A small binder lying across a surface of exposed aromatic rings, charged side chains and open backbone has a chemical problem: it must cover the greasy patches while repaying each polar group for the water it displaces. The surface here belonged to archaemetzincin from Saccharolobus islandicus, and the binder was a 67-residue minibinder. Every structure and binding effect described was computed rather than measured.

Target sequence: MTEMKILIVTLTYIEKSIIDEIVNNLSSYGLEVDILFDSRKYLPISAFNWERLQYDAEKVLSFLKSKYDFNYDSIIFLADSDGYIDGYNFVFGLTIDNFAIIFLNRLREEFYNRKPDLELFMKRVVKEVTHEAGHTLGLGHCNTIGCVMNFSNTVEDVDKKQARFCKNCIYKIENLSKYLQRK

Starting binder: QGAPANREDDDDDPPWRLNHKSKLRNLLAALPDILKQLDGDDPEEGRAALERLKPKMREFAAEVAAQ

Predicted structure:
Amino acid sequence: MTEMKILIVTLTYIEKSIIDEIVNNLSSYGLEVDILFDSRKYLPISAFNWERLQYDAEKVLSFLKSKYDFNYDSIIFLADSDGYIDGYNFVFGLTIDNFAIIFLNRLREEFYNRKPDLELFMKRVVKEVTHEAGHTLGLGHCNTIGCVMNFSNTVEDVDKKQARFCKNCIYKIENLSKYLQRK
Amino acid sequence: QGAPANREDDDDDPPWRLNHKSKLRNLLAALPDILKQLDGDDPEEGRAALERLKPKMREFAAEVAAQ
């Protein structure tokens, strides 16, 4: 259906079951997904804000874009860290053009002083990766109830939506894919 | 996505606010990045980060002691 290629770059260890579910969810739309694991990749410590104790997501993405040249339609970095942008207390992720960064720390129950829950963490990660993938492929936010492209303020908002694009969002991706590839 | 900055009038402890444990978790999450920076092409950034870490750990210890 589409021939768009997604690269997922992990900057930390992530359980294989979580990686597999990300790939399964995205591949169900006909997206090609590759995984890159490289233990030498890192977030630039110069992007760490020592007063907030968070990474500046815009600085992180600027560094990653300047450091790496990938031949993919979408490049998504996963980091076990906490991030922000100006005007936000935090972000789960940020997309600029076809690059995205996802901050995993606030998707964990441990962040909220609750018992660890790997299944819930996996569900949240799949939703957030799918959401940022939608942005890197040209989608905006969506108001269709349950669509993964709904804007989420909190992990409770993430938990309420599905890991799936609605019909309208699928249609938009498919039309963009056809147009770009015919060029 | 994320949470927009909250207004001043909400002084309760909302679940997204950093507390002592989440502050420590965020500091600990930066250590692997410092280590990889020290092993990378420009280790001076890693060393500068270690010099910033020391006073931050003292600050954190003082905050905990003041409870």
């Amino acid at each position: 259906m589409t021939e768009m290629k997604i690269l997922i770059v992990t900057l930390t260890y992530i359980e294989k079951s979580i990686i597999d579910e990300i790939v399964n969810n995205l591949s169900s739309y006909g997206l090609e997904v590759d995984i890159l694991f490289d233990s030498r990749k890192y977030l630039p410590i110069s992007a760490f804000n020592w007063e907030r104790l968070q990474y500046d997501a815009e600085k992180v993405l600027s560094f990653l874009k300047s450091k790496y040249d990938f031949n993919y339609d979408s490049i998504i970095f996963l980091a076990d860290s906490d991030g922000y942008i100006d005007g936000y207390n935090f972000v789960f992720g940020l997309t600029i053009d076809n690059f995205a960064i996802i901050f995993l720390n606030r998707l964990r129950e441990e962040f909220y002083n609750r018992k660890p829950d790997l299944e819930l963490f996996m569900k949240r990660v799949v939703k957030e990766v799918t959401h940022e993938a939608g942005h890197t492929l040209g989608l905006g936010h969506c108001n269709t109830i349950g669509c993964v492209m709904n804007f989420s303020n909190t992990v409770e908002d993430v938990d309420k939506k599905q890991a799936r694009f609605c019909k309208n969002c699928i249609y938009k991706i498919e039309n963009l894919s056809k147009y770009l590839q015919r060029k | 996505q994320g949470a927009p900055a909250n207004r001043e009038d909400d002084d309760d402890d909302p679940p997204w606010r950093l507390n002592h444990k989440s502050k420590l978790r965020n500091l600990l999450a930066a250590l692997p990045d410092i280590l990889k920076q020290l092993d990378g092409d420009d280790p001076e950034e890693g060393r500068a980060a270690l010099e910033r870490l020391k006073p931050k750990m003292r600050e954190f210890a003082a905050e905990v002691a003041a409870q």

The binder's long N-terminal loop reached toward target Gly93 and His131. Its first helix ran from target Phe111 past Leu53 to Tyr42, and its second lay against target Trp50 and Ile45. Each candidate carried binder mutations made on the incumbent, the best design up to that point.

Our model suggested that p.Gln1Phe, p.Leu18Gln, p.Asn26Leu and p.Ala49Leu together severely hindered recognition of the target. Binder Phe1 traded hydrogen bonds with target Gly93 and Glu128 for packing against Ile85 and Leu94. Binder Leu26 could not reproduce asparagine's bonds to target Asp82, Asn105 and the Leu53 backbone. Binder Gln18 left target Phe111, while binder Leu49 still met target Ile45. Lost polar pairing was a plausible cause, though no mutation was isolated.

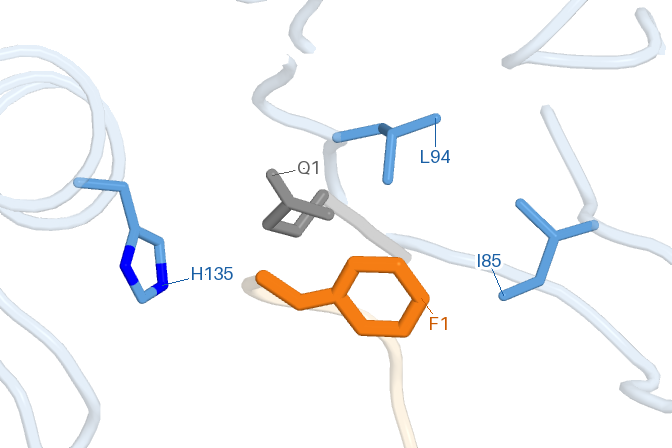
The p.Gln1Phe site near target Ile85, Leu94 and His135, with the old binder overlaid on the new pose: old side chain gray, new orange, target residues blue. Each close-up shows one of several predicted models, with close polar atoms joined by dashes; the text counts only contacts that most of the models share.

Given p.Asn6Pro, p.Glu8Lys, p.Lys21Thr and p.Arg25Ile, the model expected improved binding, and this candidate became the incumbent. In the first helix, binder Thr21 settled against target Asn113, which lysine had only grazed. Binder Ile25 exchanged arginine's bond to the target Glu110 backbone for packing on Phe111, a natural partner for a branched hydrocarbon. The loop mutations made little contact, so the helix seemed the likelier source of the shared gain.

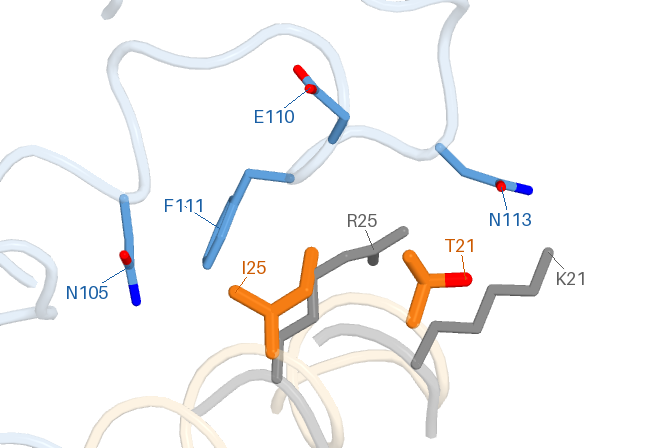
The p.Arg25Ile and p.Lys21Thr sites beside target Asn105, Glu110, Phe111 and Asn113.

Bearing p.Ala3Met, p.Pro15Ser, p.Asn26Phe and p.Asp33Tyr, the binder was predicted to bind far less strongly. No reliable pose emerged, leaving the new contacts unknown. Binder Asn26 and Asp33 had both been hydrogen-bonded to the target, the latter through target Tyr55 and the Leu43 backbone, and bulky rings may have suited neither site.

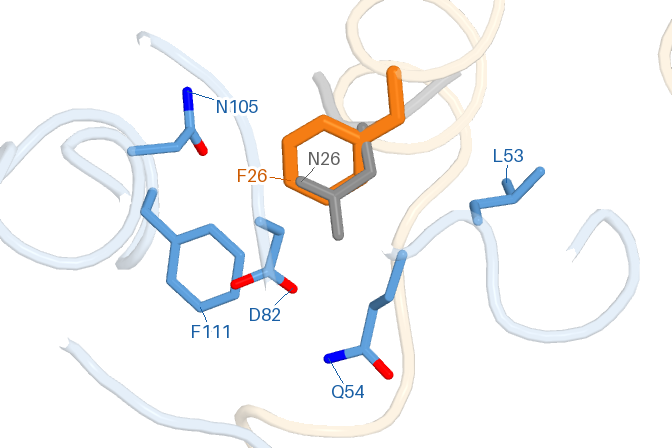
The p.Asn26Phe site among target Leu53, Asp82, Asn105 and Phe111.

The thing to know about p.Ala29Ser was that it strengthened the modelled interaction, and it was carried forward. Binder Ala29 had merely brushed target Asp80, Ser81 and Asn105. Serine added a hydroxyl with little bulk and hydrogen-bonded to target Asn105 and the Asp80 backbone, apparently satisfying polar groups that a methyl could not.

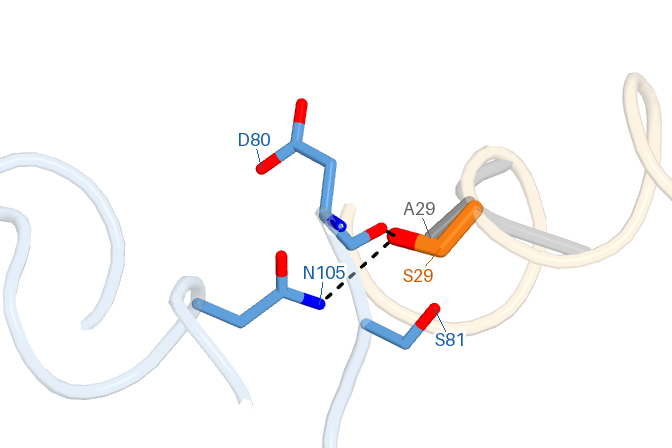
The p.Ala29Ser site beside target Asp80, Ser81 and Asn105.

Next came p.Asn26Glu, under which predicted binding worsened sharply. Binder Glu26 gained a salt bridge with target Arg106, but lost asparagine's hydrogen bonds and put a negative charge beside target Asp82. An amide can donate hydrogen bonds and a carboxylate cannot, so lost donation and charge repulsion probably outweighed the new ion pair.

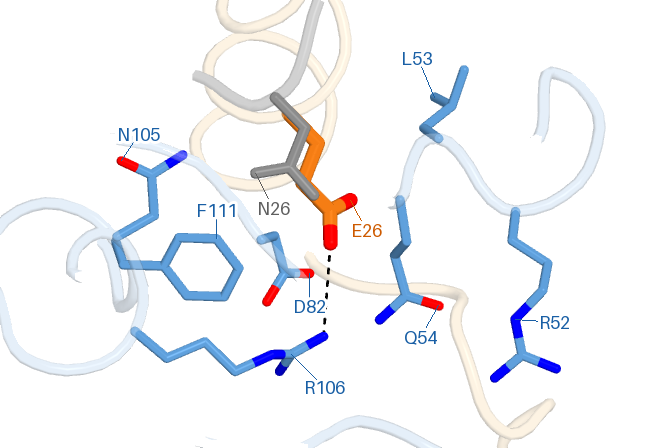
The p.Asn26Glu site among target Leu53, Asp82, Asn105 and Arg106.

For p.Gln37Met, the computed result was essentially no change from the incumbent, which stayed. Binder Gln37 had rested on target Tyr42 and bonded to the Ile45 backbone. Methionine, similar in length and flexibility, packed against both residues, perhaps making up for the missing bond.

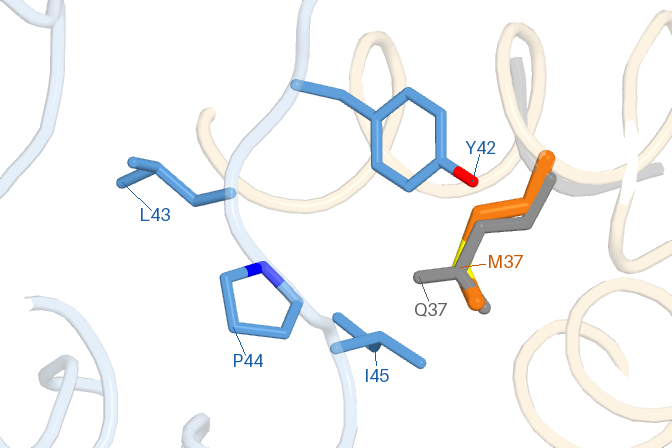
The p.Gln37Met site beside target Tyr42, Leu43, Pro44 and Ile45.

Our model suggested that p.Ala3His did not appreciably affect recognition, and it was not kept. Binder residue 3 moved from target His131 to Asn89 and Phe90, adding packing and hydrogen bonds, while binder Gln1 engaged target Gly93, Glu128 and His131. The contacts did not explain why this richer interface brought no benefit.

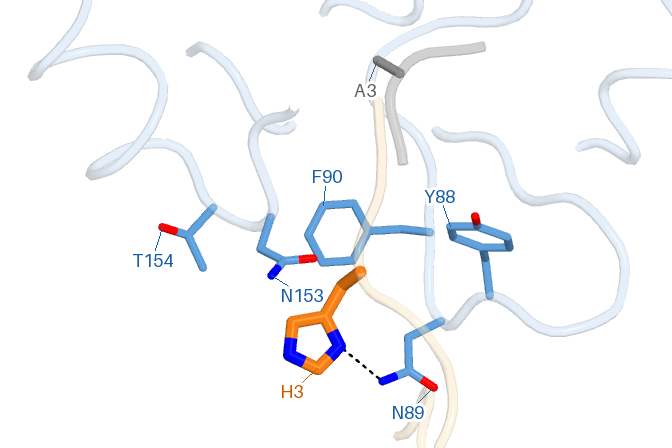
The p.Ala3His site near target Tyr88, Asn89 and Phe90, with the old binder overlaid on the new pose.

Given p.Gly2Arg and p.Asp33Ile, the model expected diminished binding. Binder Gly2 had skimmed the target near Glu132 and His135, whereas arginine found no lasting partner. Binder Ile33 packed against target Leu43, Ile45 and Tyr55 but forfeited aspartate's hydrogen bonds. If that position was responsible, hydrophobic contact was a poor replacement for polar pairing.

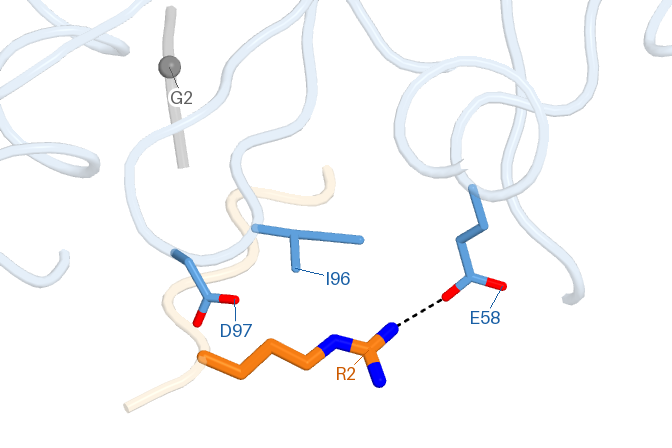
The p.Gly2Arg site near target Glu58, Ile96 and Asp97, with the old binder overlaid on the new pose.

Bearing p.Gly2Ser and p.Arg52Trp, the binder was predicted to bind with much the same strength, so the incumbent stood. Binder Ser2, like glycine, touched the target only lightly. In the second helix, binder Trp52 lay against target Trp50 as arginine had, suggesting that either flat group could cover that ring.

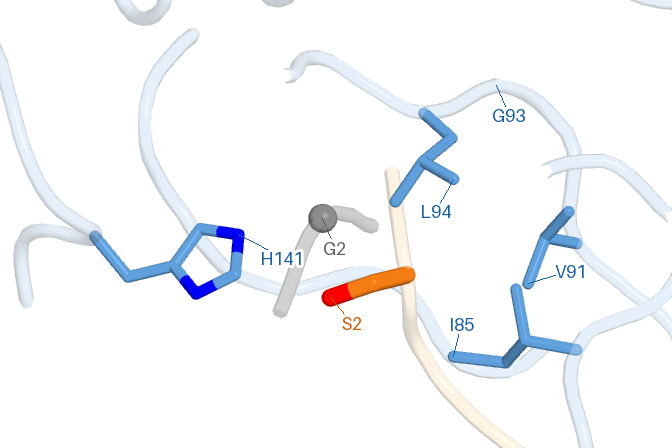
The p.Gly2Ser site near target Val91, Gly93, Leu94 and His141, with the old binder overlaid on the new pose.

The thing to know about p.Pro6Gln and p.Leu53Ile was that they left the modelled interaction about where it was, and neither was retained. Binder Gln6 loosened proline's contact with target Phe151, while binder Ile53 preserved leucine's packing on target Trp50, as an isomer might.

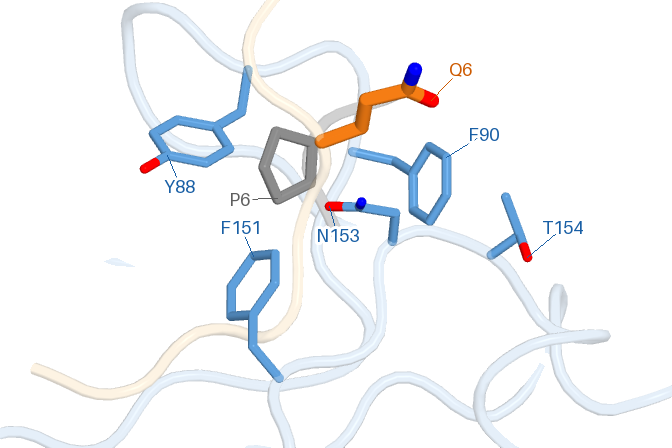
The p.Pro6Gln site near target Tyr88, Phe151 and Asn153.

Next came p.Ala3Pro, p.Ala5Gly, p.Ile25Arg and p.Gln37Met, under which predicted binding worsened. Binder Pro3 and Gly5 gave up packing on target His131 and Phe90, respectively. Binder Arg25 abandoned target Asn105, Glu110 and Phe111 and sat near the like-charged target Arg108, while binder Ser29 lost its hydrogen bonds. Since p.Gln37Met alone had been neutral, suspicion fell on the others.

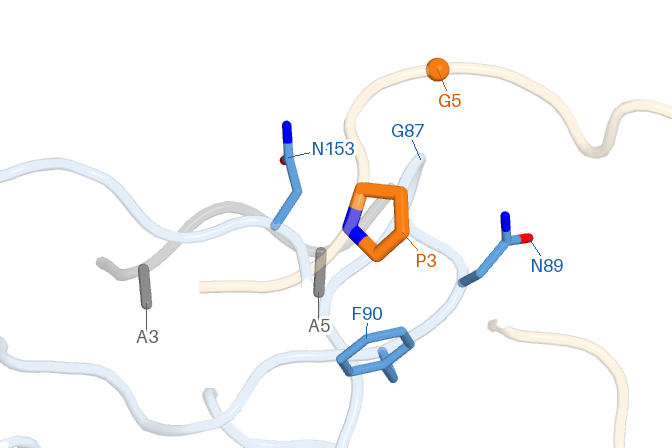
The p.Ala3Pro and p.Ala5Gly sites near target Gly87, Asn89 and Phe90, with the old binder overlaid on the new pose.

For p.Ser22Gly and p.Asp42Ala, the computed result was an improvement on the incumbent, and both were carried forward. Binder Gly22 surrendered serine's packing and hydrogen bond at target Phe111, and binder Ala42 only grazed target Tyr42, where aspartate had held no stable contact. These local changes did not explain the gain. Elsewhere, binder Gln1 bonded to the backbone of target Gly93 and binder Gln37 to that of target Leu43, so the benefit may have been indirect.

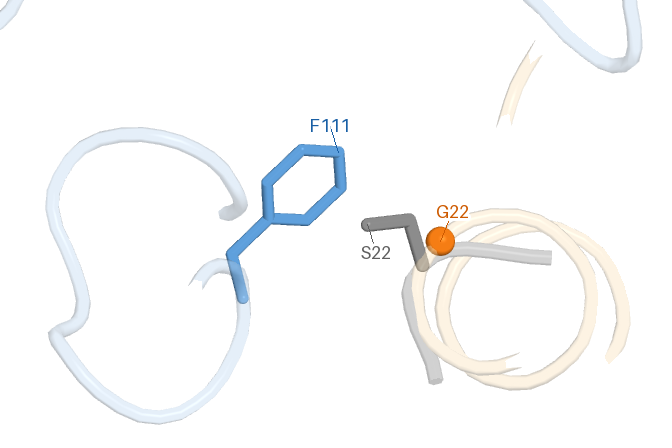
The p.Ser22Gly site beside target Phe111.

Our model suggested that p.Gln1Trp, p.Ser29Lys, p.Gln37Met and p.Asp41Ile greatly hindered recognition. The complex could not be placed with confidence. In the incumbent, binder Gln1 had bonded to target Glu128 and Lys161, binder Ser29 to target Asn105, and binder Gln37 to target backbone, while binder Asp41 formed a salt bridge with target Lys67. Disturbing these polar anchors together may have been too costly.

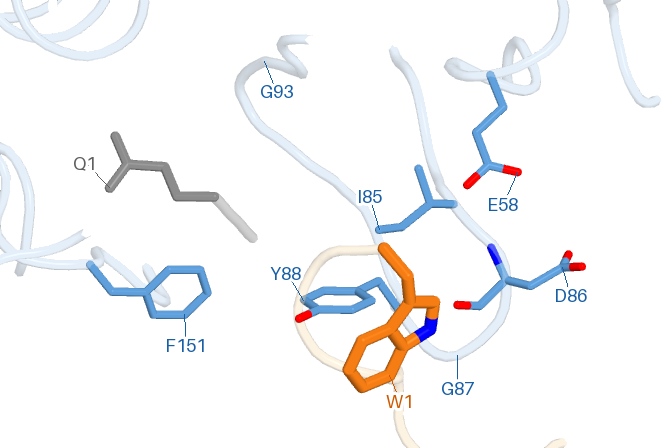
The p.Gln1Trp site near target Tyr88, Gly93 and Phe151, with the variant overlaid on the earlier design's pose.

Given p.Ile25Arg and p.Asn26Gln, the model expected weaker binding. The pose shifted, and binder Arg25 scarcely reached target Phe111, where isoleucine had packed. Binder Gln26 kept the bonds to target Asp82 and Asn105 but missed the Leu53 backbone. Its extra methylene may have spoiled the fit, although the arginine could equally have been responsible.

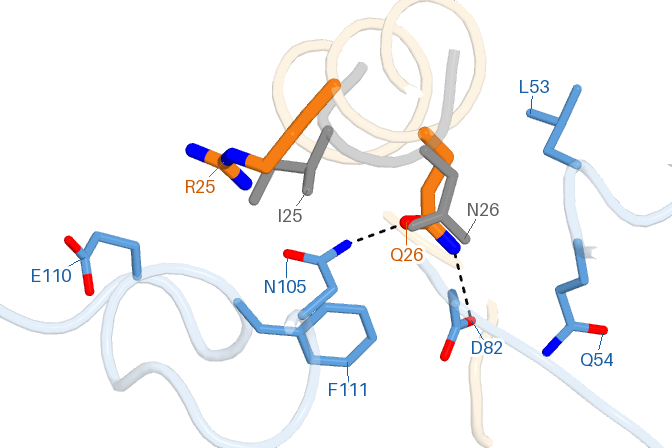
The p.Asn26Gln and p.Ile25Arg sites among target Leu53, Asp82, Asn105 and Phe111.

Bearing p.Gln1Ile and p.Gln37Phe, the binder was predicted to bind less strongly. Binder Ile1 rested on target Leu94, having left glutamine's network around Phe92, Gly93, Glu128 and Ser152. Binder Phe37 packed on target Pro44 and Ile45 without glutamine's bonds to the backbone. Since methionine had been tolerated at 37, the terminal mutation or the ring's shape seemed likelier causes than those missing bonds.

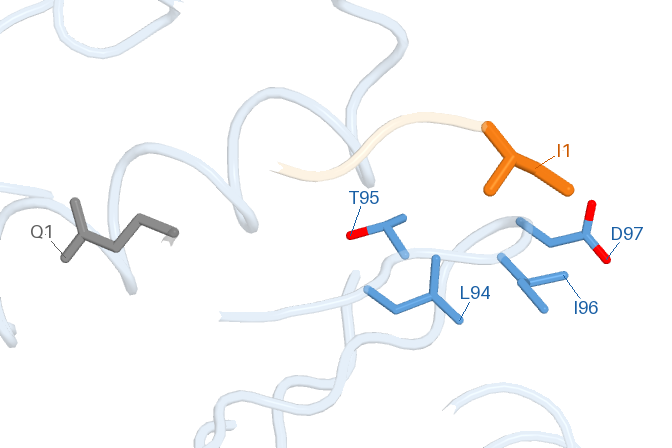
The p.Gln1Ile site near target Leu94, Thr95 and Ile96, with the old binder overlaid on the new pose.

The thing to know about p.Leu27Arg was that it greatly weakened the modelled interaction. Binder residue 27 still packed on target Leu53, but binder Lys23 lost that contact and binder Trp16 left target Arg52. The contacts only partly explained so large a drop; a charged side chain may have been costly to bury in this hydrophobic spot.

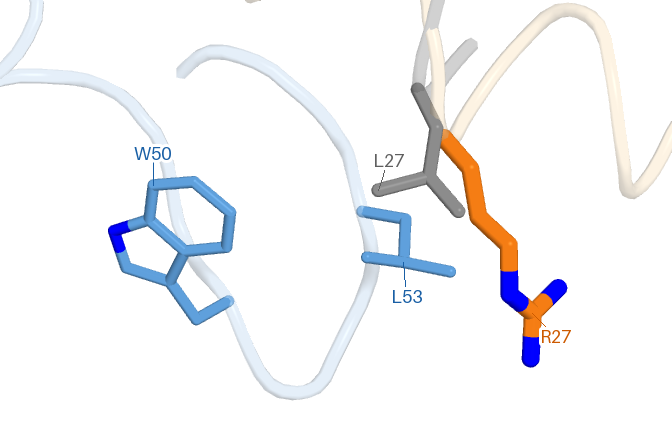
The p.Leu27Arg site beside target Trp50 and Leu53.

Next came p.Ala5Asn and p.Asp33Ala, under which predicted binding worsened. Binder Asn5 retained the backbone bond to target Gly87 but lost packing on Tyr88. Binder Ala33 touched target Ile45 and could not bond to Tyr55 or the Leu43 backbone, and nearby binder Lys36 lost bonds to the target backbone too. Aspartate may have helped seat this end of the helix.

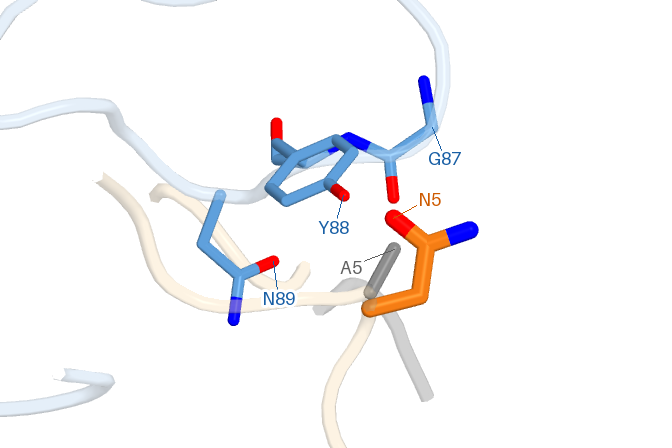
The p.Ala5Asn site beside target Gly87, Tyr88 and Asn89.

The best design overall combined p.Asn6Pro, p.Glu8Lys, p.Lys21Thr, p.Ser22Gly, p.Arg25Ile, p.Ala29Ser and p.Asp42Ala. It was predicted to bind far better than the starting binder, through a confidently modelled interface.

Final binder: QGAPAPRKDDDDDPPWRLNHTGKLINLLSALPDILKQLDGDAPEEGRAALERLKPKMREFAAEVAAQ

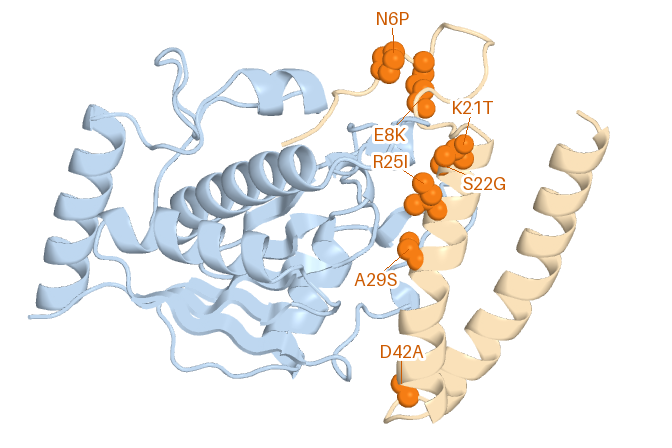
The final complex, with the target pale blue, the binder pale orange and side chains that differ from the start as orange spheres.

The predictions favored a first helix that matched polar and nonpolar patches in turn. Single mutations gave the firmest lessons: binder position 26 preferred asparagine to an acid beside target Asp82, position 27 preferred leucine to arginine against target Leu53, and position 29 gained from a small hydroxyl facing target Asn105. Combined mutations pointed, less certainly, to isoleucine at binder 25 against target Phe111, aspartate at 33 for target Tyr55 and the Leu43 backbone, and glutamine at 1 near target Gly93 and Glu128.

There was more freedom at binder 37, which accepted glutamine or methionine, and at binder 52 and 53, where the alternatives tried still covered target Trp50. Above all, the predictions favored keeping the polar anchors at binder 1, 26 and 33, avoiding hydrophobic replacements for them, and placing no charge beside a like charge or against the target's hydrophobic patches.